# Mutating a nanobody against a Streptomyces nuclear transport factor 2 family protein

Target, a nuclear transport factor 2 family protein from Streptomyces: MNIQEIAETWVDAYNRQDTERYHALYSDNPEVIADRFGIRIRGKQANRELISTYLAVLPDGRMTVKSLIPGDHLVAMEVDFVGTVAPGFGKLPGLPDPGQRFSAELCVVLEFHDGLICRERDYSDLPH

Starting nanobody, numbered sequentially along the chain: QVKLEESGGGSVQAGGSLRLSCAASGHIPGIVSWGWFRQVPGKEREGVARIDALGIMIWYADSVRDRFTISQDNAKNTVYLQMNSLKLEDTAIYYCTLLLQEPGRPAKFYDVWGQGTQVTVSS

Co-folded model of the target and the binder:
Amino acid sequence: MNIQEIAETWVDAYNRQDTERYHALYSDNPEVIADRFGIRIRGKQANRELISTYLAVLPDGRMTVKSLIPGDHLVAMEVDFVGTVAPGFGKLPGLPDPGQRFSAELCVVLEFHDGLICRERDYSDLPH
Amino acid sequence: QVKLEESGGGSVQAGGSLRLSCAASGHIPGIVSWGWFRQVPGKEREGVARIDALGIMIWYADSVRDRFTISQDNAKNTVYLQMNSLKLEDTAIYYCTLLLQEPGRPAKFYDVWGQGTQVTVSS
């Protein structure tokens, strides 16, 4: 698959909660930066724990790609994200109260090495 | 098959401290987060604190903020709740909870709950 197809697969795997397929798209030591949540992590296991948290906090979370801009070794996507905050977590930074609907526009930048995601940078329009 | 064992509950005078522990045993799949809840008889169970497996998403109820500290040791499959400056209104049964993930399409998430430990604060 080319990197555009891999980026589209990344979205589809998230939306299906297919964590095996999702994590297979990443290299062995990826970096993930999501400044909205104060997140900077490295490593495949840390990323598994991060994604498990997102899926648990927003179990109906869904990404819709609005635009996709391919480069030589990266893909940038504008993504609409919607979901409902799970009731078991209490008030979380950057999210509404549990049980409330959440939506955001995101810019997701996936960087590739040898056909695998080596870095992910997530930007949002939400205040910190 | 995962079992949670709480410890550290008991009686203490107001202004005192207690440290709760909760250890998971059995076949433990992927840990997502640990939590502490409490329940006063006749009232709904309320969340007290939660920490994710990475220790970067930490939440406290406003009523315990700055007095309670949640921490974890995932190598020991254990979560802690340090409770300082205890008040009469902190009297409750405290439950630990563990949110787990098993692989799948979709991934499967489920909670495990402890049986609870009594904390009693007296004047």

All structures and outcomes here are model predictions, and none has been checked by experiment.

## Candidate 1: L99G

L99 is in the nanobody's CDR3. The starting sequence, our working design for now, has no reliably modelled binding mode, so the leucine has no known partners. Replacing it with glycine is disfavored by the calculation. The pose remains uncertain, leaving no contacts to explain why.

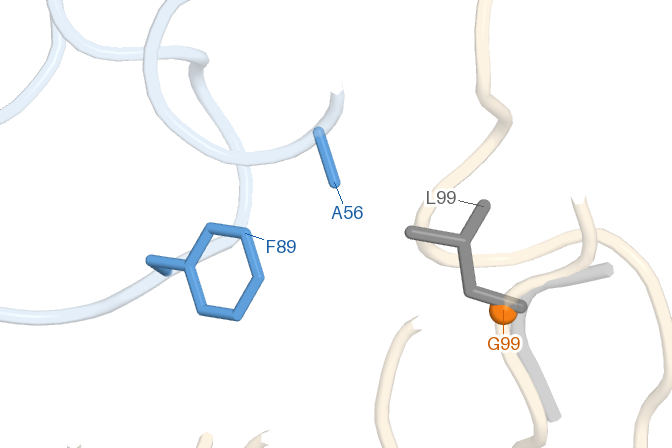
L99G beside target A56 and F89, with the old side chain gray, the new one orange and target residues blue. Only one of the repeated predictions is pictured each time, with dashes for its possible hydrogen bonds; a bond that most other predictions lack is treated as absent in the text.

## Candidate 2: R105K

This mutation swaps one positive side chain for another at CDR3 position 105, whose contacts are likewise undefined. The calculation disfavors the lysine. Again no dependable pose emerges, and the arginine stays.

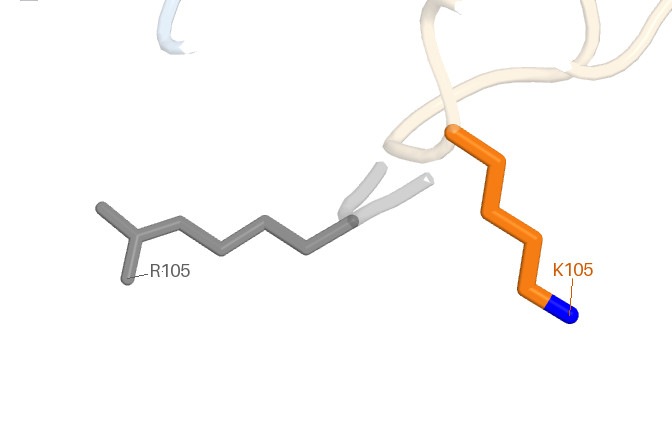
R105K, with the old binder overlaid on the new pose and no target residue near enough to draw.

## Candidate 3: R50Y

R50, in CDR2, has no assignable partner either. Tyrosine here is predicted to destabilize the complex. It trades a positive charge for an aromatic ring, but with both placements uncertain, I can't say which change matters.

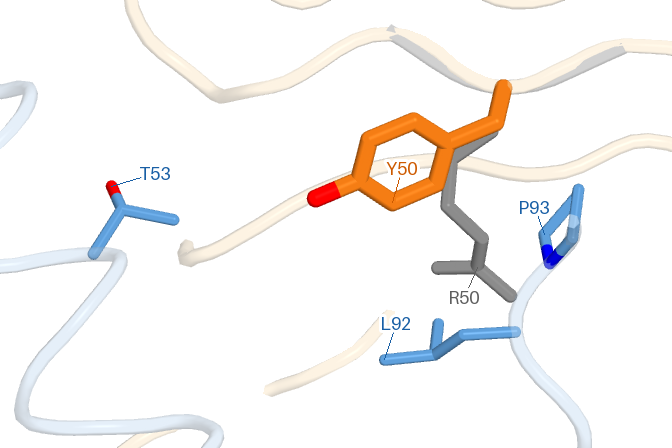
R50Y near target T53, L92 and P93, with the old binder overlaid on the new pose.

## Candidate 4: A107H

A107 is a small CDR3 residue, also without established contacts. The larger, more polar histidine is disfavored. The model still cannot place the nanobody with confidence, so the cause is unclear and the starting sequence stands.

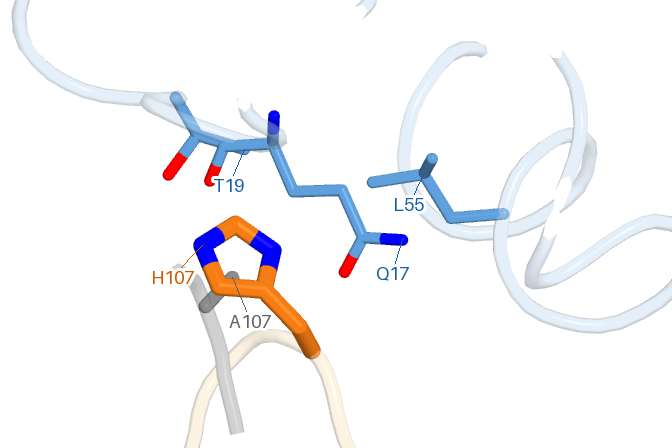
A107H with target Q17, T19 and L55.

## Candidate 5: G30N + M57F

G30 lies in CDR1 and M57 in CDR2, and neither has defined contacts. Together the mutations are predicted to stabilize the complex, and both enter the working design.

There is now a credible pose. N30 hydrogen-bonds to the target's helical Q45 and S52, while F57 rests against target F37, T53 and L92. An amide offers hydrogen bonds that glycine cannot, and a rigid ring suits a largely hydrophobic patch. Either could be anchoring the nanobody, since neither was tried alone.

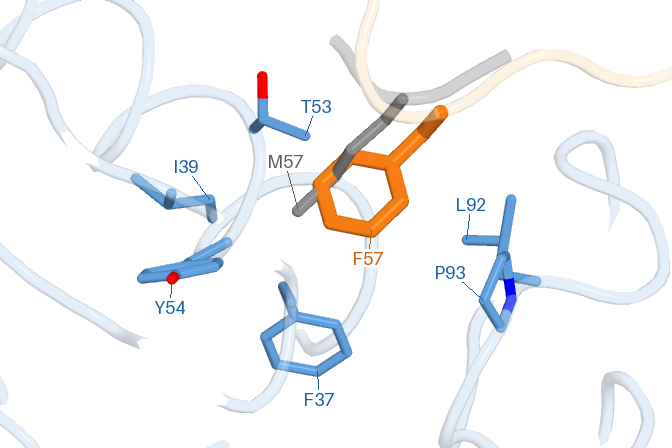
M57F among target F37, I39, T53, Y54, L92 and P93.

## Candidate 6: I56T

I56 in CDR2 lies against I39, on a target strand. Threonine is strongly disfavored by the calculation, and the pose becomes unreliable. It keeps isoleucine's branching but is shorter and carries a hydroxyl, which probably makes it a poor partner for a hydrocarbon side chain.

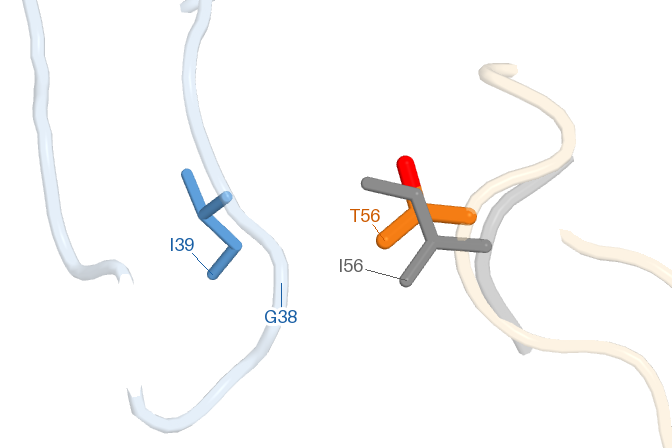
I56T next to target G38 and I39.

## Candidate 7: V32S

The nanobody's V32, in CDR1, sits against target S52. Changing it to serine is predicted to destabilize the complex severely, and no trustworthy binding mode remains. A polar neighbor evidently does not guarantee that a polar replacement will suit. Valine's bulk may fill space against the helix or help shape CDR1.

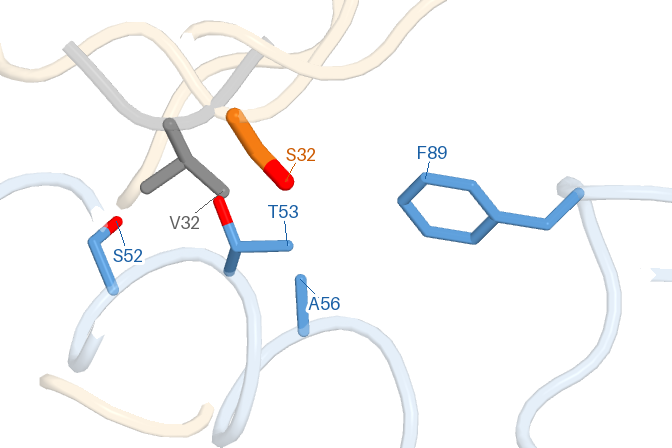
V32S with target S52, T53, A56 and F89.

## Candidate 8: R50M

In the current pose, the nanobody's R50 hydrogen-bonds to the backbone of target G88 and lies against F89. The calculation strongly disfavors methionine, and the model loses its hold on the pose. Methionine is long and flexible but cannot donate that bond. With tyrosine also disfavored earlier, I suspect this target loop suits arginine's combination of reach and charged hydrogen-bond donors.

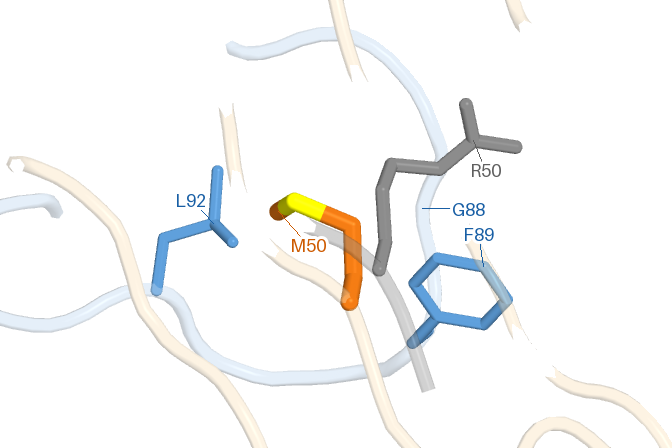
R50M beside target G88, F89 and L92.

## Candidate 9: G104S

G104 in CDR3 only grazes target Q17 and D18. Serine is disfavored and leaves the placement uncertain. Such faint contacts hardly explain the result. Glycine may allow a backbone turn that is harder to make with a side chain.

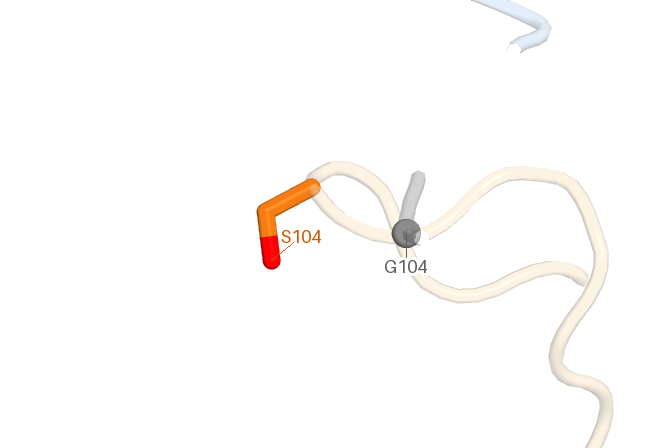
G104S, with the variant overlaid on the earlier design's pose and no target residue close enough to show.

## Candidate 10: R105P

The nanobody's R105 lies against target D18 and forms a salt bridge with it. Proline is predicted to stabilize the complex by a large margin, and it joins the working design.

P105 still touches D18, without the salt bridge, and nanobody Q101 gains contact with target S52. Proline restricts the backbone, so it may hold CDR3 in a shape that fits. That would agree with the earlier result for lysine, which keeps the charge but adds no rigidity. An exposed salt bridge can be worth little, because water competes for both charges.

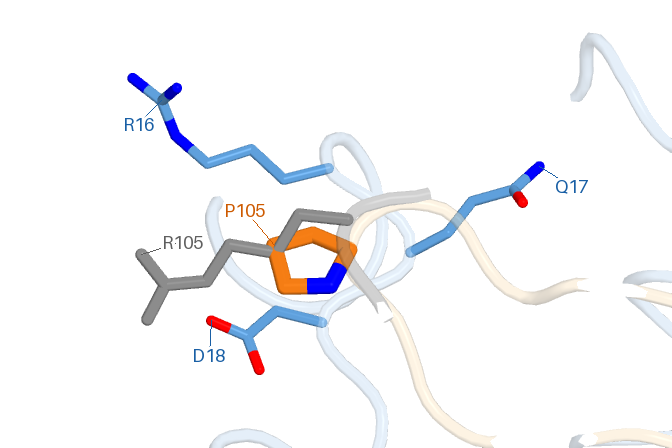
R105P near target R16, Q17 and D18.

## Candidate 11: S33F

S33 in CDR1 makes only marginal contact with target F89. The calculation favors phenylalanine, which is carried forward.

The ring meets T53 and V57 on the target helix as well as F89 on the loop, and nanobody W59 gains contact with target K91. It probably fills a hydrophobic gap that serine left open.

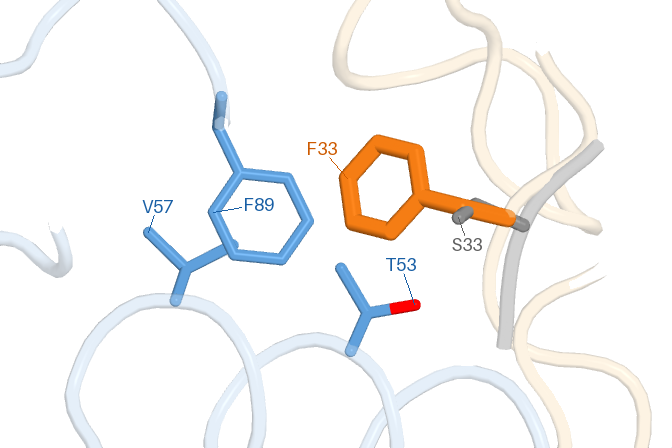
S33F among target T53, V57 and F89.

## Candidate 12: P29F + I56L

P29 in CDR1 has no persistent target contact, and I56 in CDR2 touches target I39. The pair leaves predicted stability essentially unchanged and is not adopted.

F29 merely brushes target E20 and R48, while L56 keeps the I39 contact. A ring that buries little and a swap between isomers may each do little, though opposing effects could also cancel.

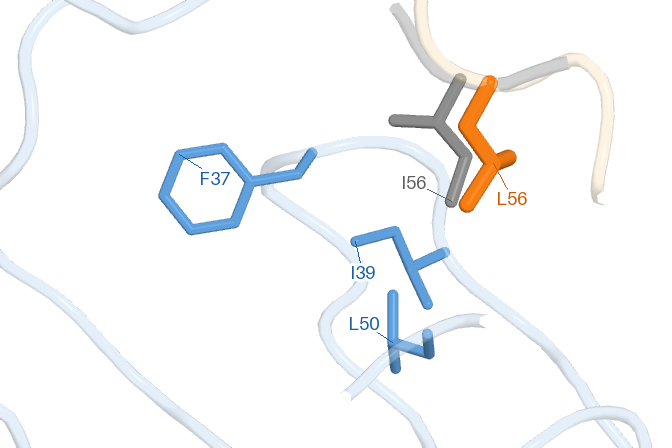
I56L with target F37, I39 and L50.

## Candidate 13: F33Y

The nanobody's F33 contacts target T53, V57 and F89. Adding a hydroxyl to its ring is predicted to destabilize the complex, so phenylalanine stays.

Y33 retains only F89. Nanobody A107 gains contact with target Q17, but nanobody D52, W59 and L99 lose their packing on target T53, K91 and F89, respectively. The hydroxyl may be hard to accommodate in this nonpolar space, shifting the surrounding interface.

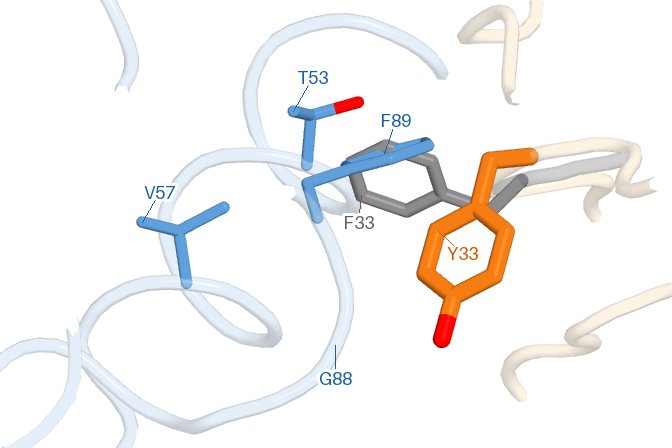
F33Y with target T53, V57, G88 and F89.

## Candidate 14: I56L

Here the CDR2 isoleucine that touches target I39 becomes leucine with no accompanying mutation. The calculation is indifferent, and the working design keeps I56.

Leucine reaches I39 too. Taken with the threonine result, this suggests that hydrophobic bulk matters more than the exact branching. It also implies that P29F contributed little in candidate 12.

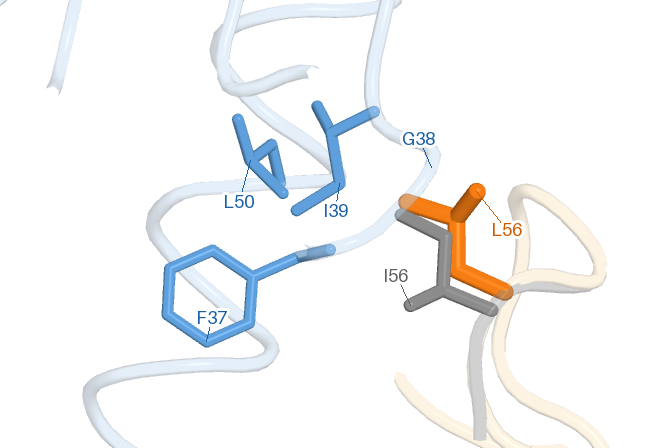
I56L beside target F37, G38, I39 and L50.

## Candidate 15: F33H + I56L

These mutations replace the CDR1 ring spanning target T53, V57 and F89, along with the CDR2 isoleucine against target I39. The combination is disfavored by the calculation.

L56 holds on to I39, but H33 keeps only F89. Nanobody D52 also loses target T53, and nanobody F57 loses target L92. Since I56L alone was neutral, histidine is the likely cause. Like tyrosine, it brings polar atoms into a site that seems to prefer hydrocarbon.

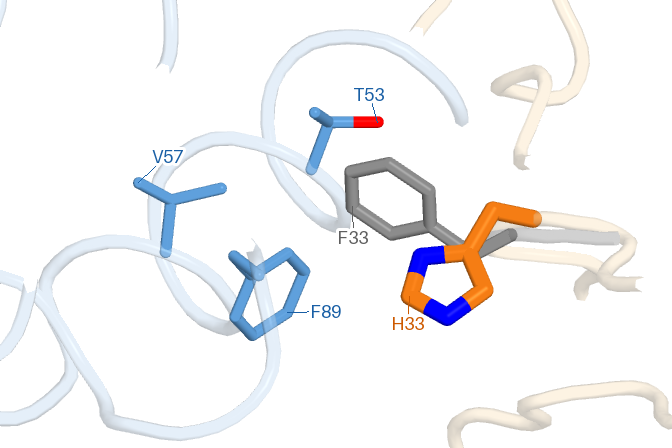
F33H with target T53, V57 and F89.

## Candidate 16: A53F

The nanobody's A53, in CDR2, sits against E49 on the target helix. Phenylalanine here is predicted to destabilize the complex substantially. F53 still touches E49, so the contacts alone don't account for the drop. A large ring may be crowded where a methyl group fits, and a carboxylate offers it little in return.

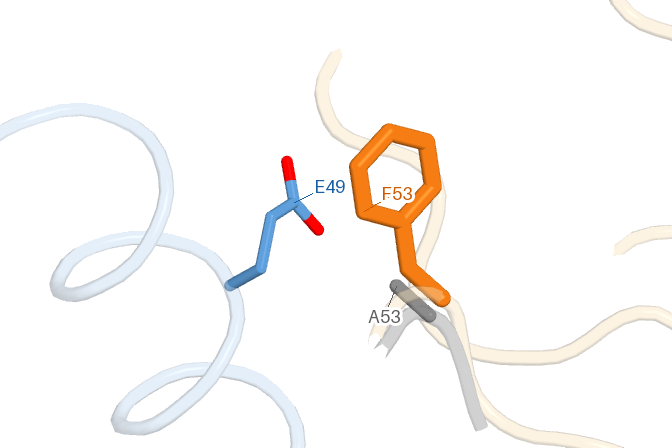
A53F next to target E49.

## Candidate 17: F33A

This mutation trims the nanobody ring that lies against target T53, V57 and F89 down to a methyl group. The calculation disfavors it.

A33 makes no lasting contact with the target. Being nonpolar is apparently not enough: alanine and serine seem too small, while tyrosine and histidine seem too polar.

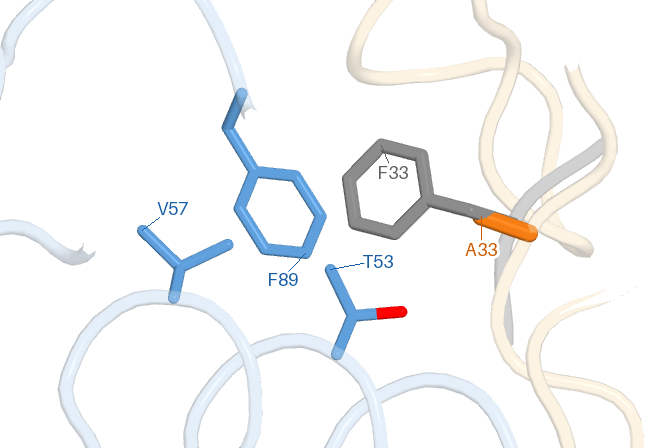
F33A with target T53, V57 and F89.

## Candidate 18: F109K

F109 in CDR3 covers L55 and A56 on the target helix. Lysine is strongly disfavored, and the working design is unchanged.

K109 keeps A56 but loses L55. Nanobody G104 gains a backbone hydrogen bond to target T19, while nanobody A107 loses one to target Q17. A flexible, charged side chain probably covers this hydrophobic patch poorly and lets CDR3 shift.

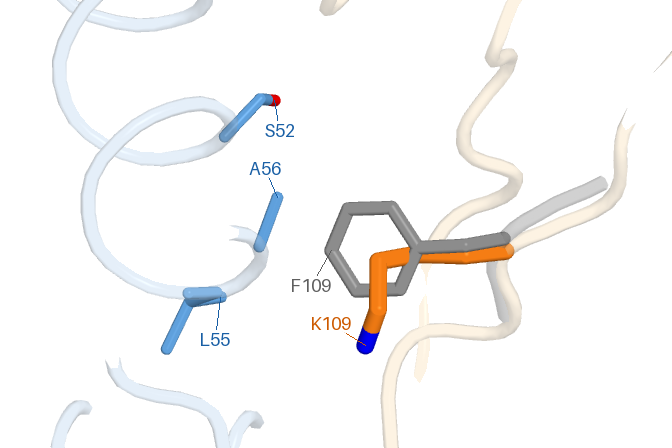
F109K near target S52, L55 and A56.

## The best design and what this target wants

The best design carries G30N + S33F + M57F + R105P. The calculation favors it strongly over the start, and its modelled interface is confident.

Final sequence: QVKLEESGGGSVQAGGSLRLSCAASGHIPNIVFWGWFRQVPGKEREGVARIDALGIFIWYADSVRDRFTISQDNAKNTVYLQMNSLKLEDTAIYYCTLLLQEPGPPAKFYDVWGQGTQVTVSS

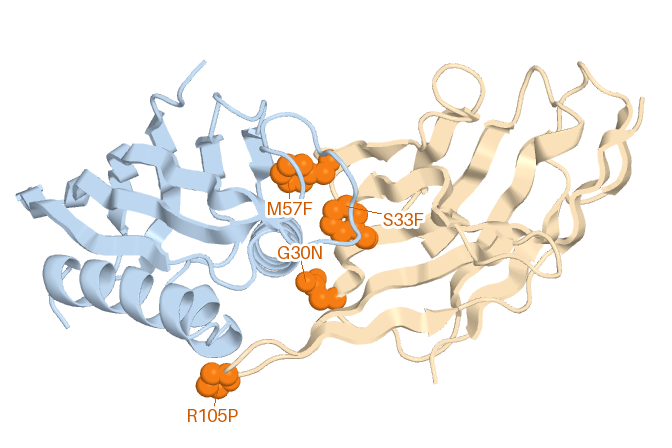
The whole final complex, with the target pale blue, the binder pale orange and side chains that differ from the start as orange spheres.

The predictions favor hydrophobic coverage of the target helix and the neighboring loop. On the nanobody, phenylalanine suits position 33, between target T53, V57 and F89, and position 109, over target L55 and A56. F57 meets target T53 and L92, though its benefit was seen only together with N30. Position 56 takes isoleucine or leucine against target I39, and valine is preferred to serine at 32.

The modelled polar anchors are nanobody R50 to the target G88 backbone, N30 and Q101 to target S52, and the A107 backbone to target Q17. Near target D18, the predictions prefer proline at nanobody position 105 to a salt-bridging arginine, and glycine to serine at 104.

The changes to avoid, according to the calculation, are polar or charged side chains at nanobody positions 32, 33, 56 and 109, a small residue at 33, a bulky ring at 53, and giving up the arginine at 50.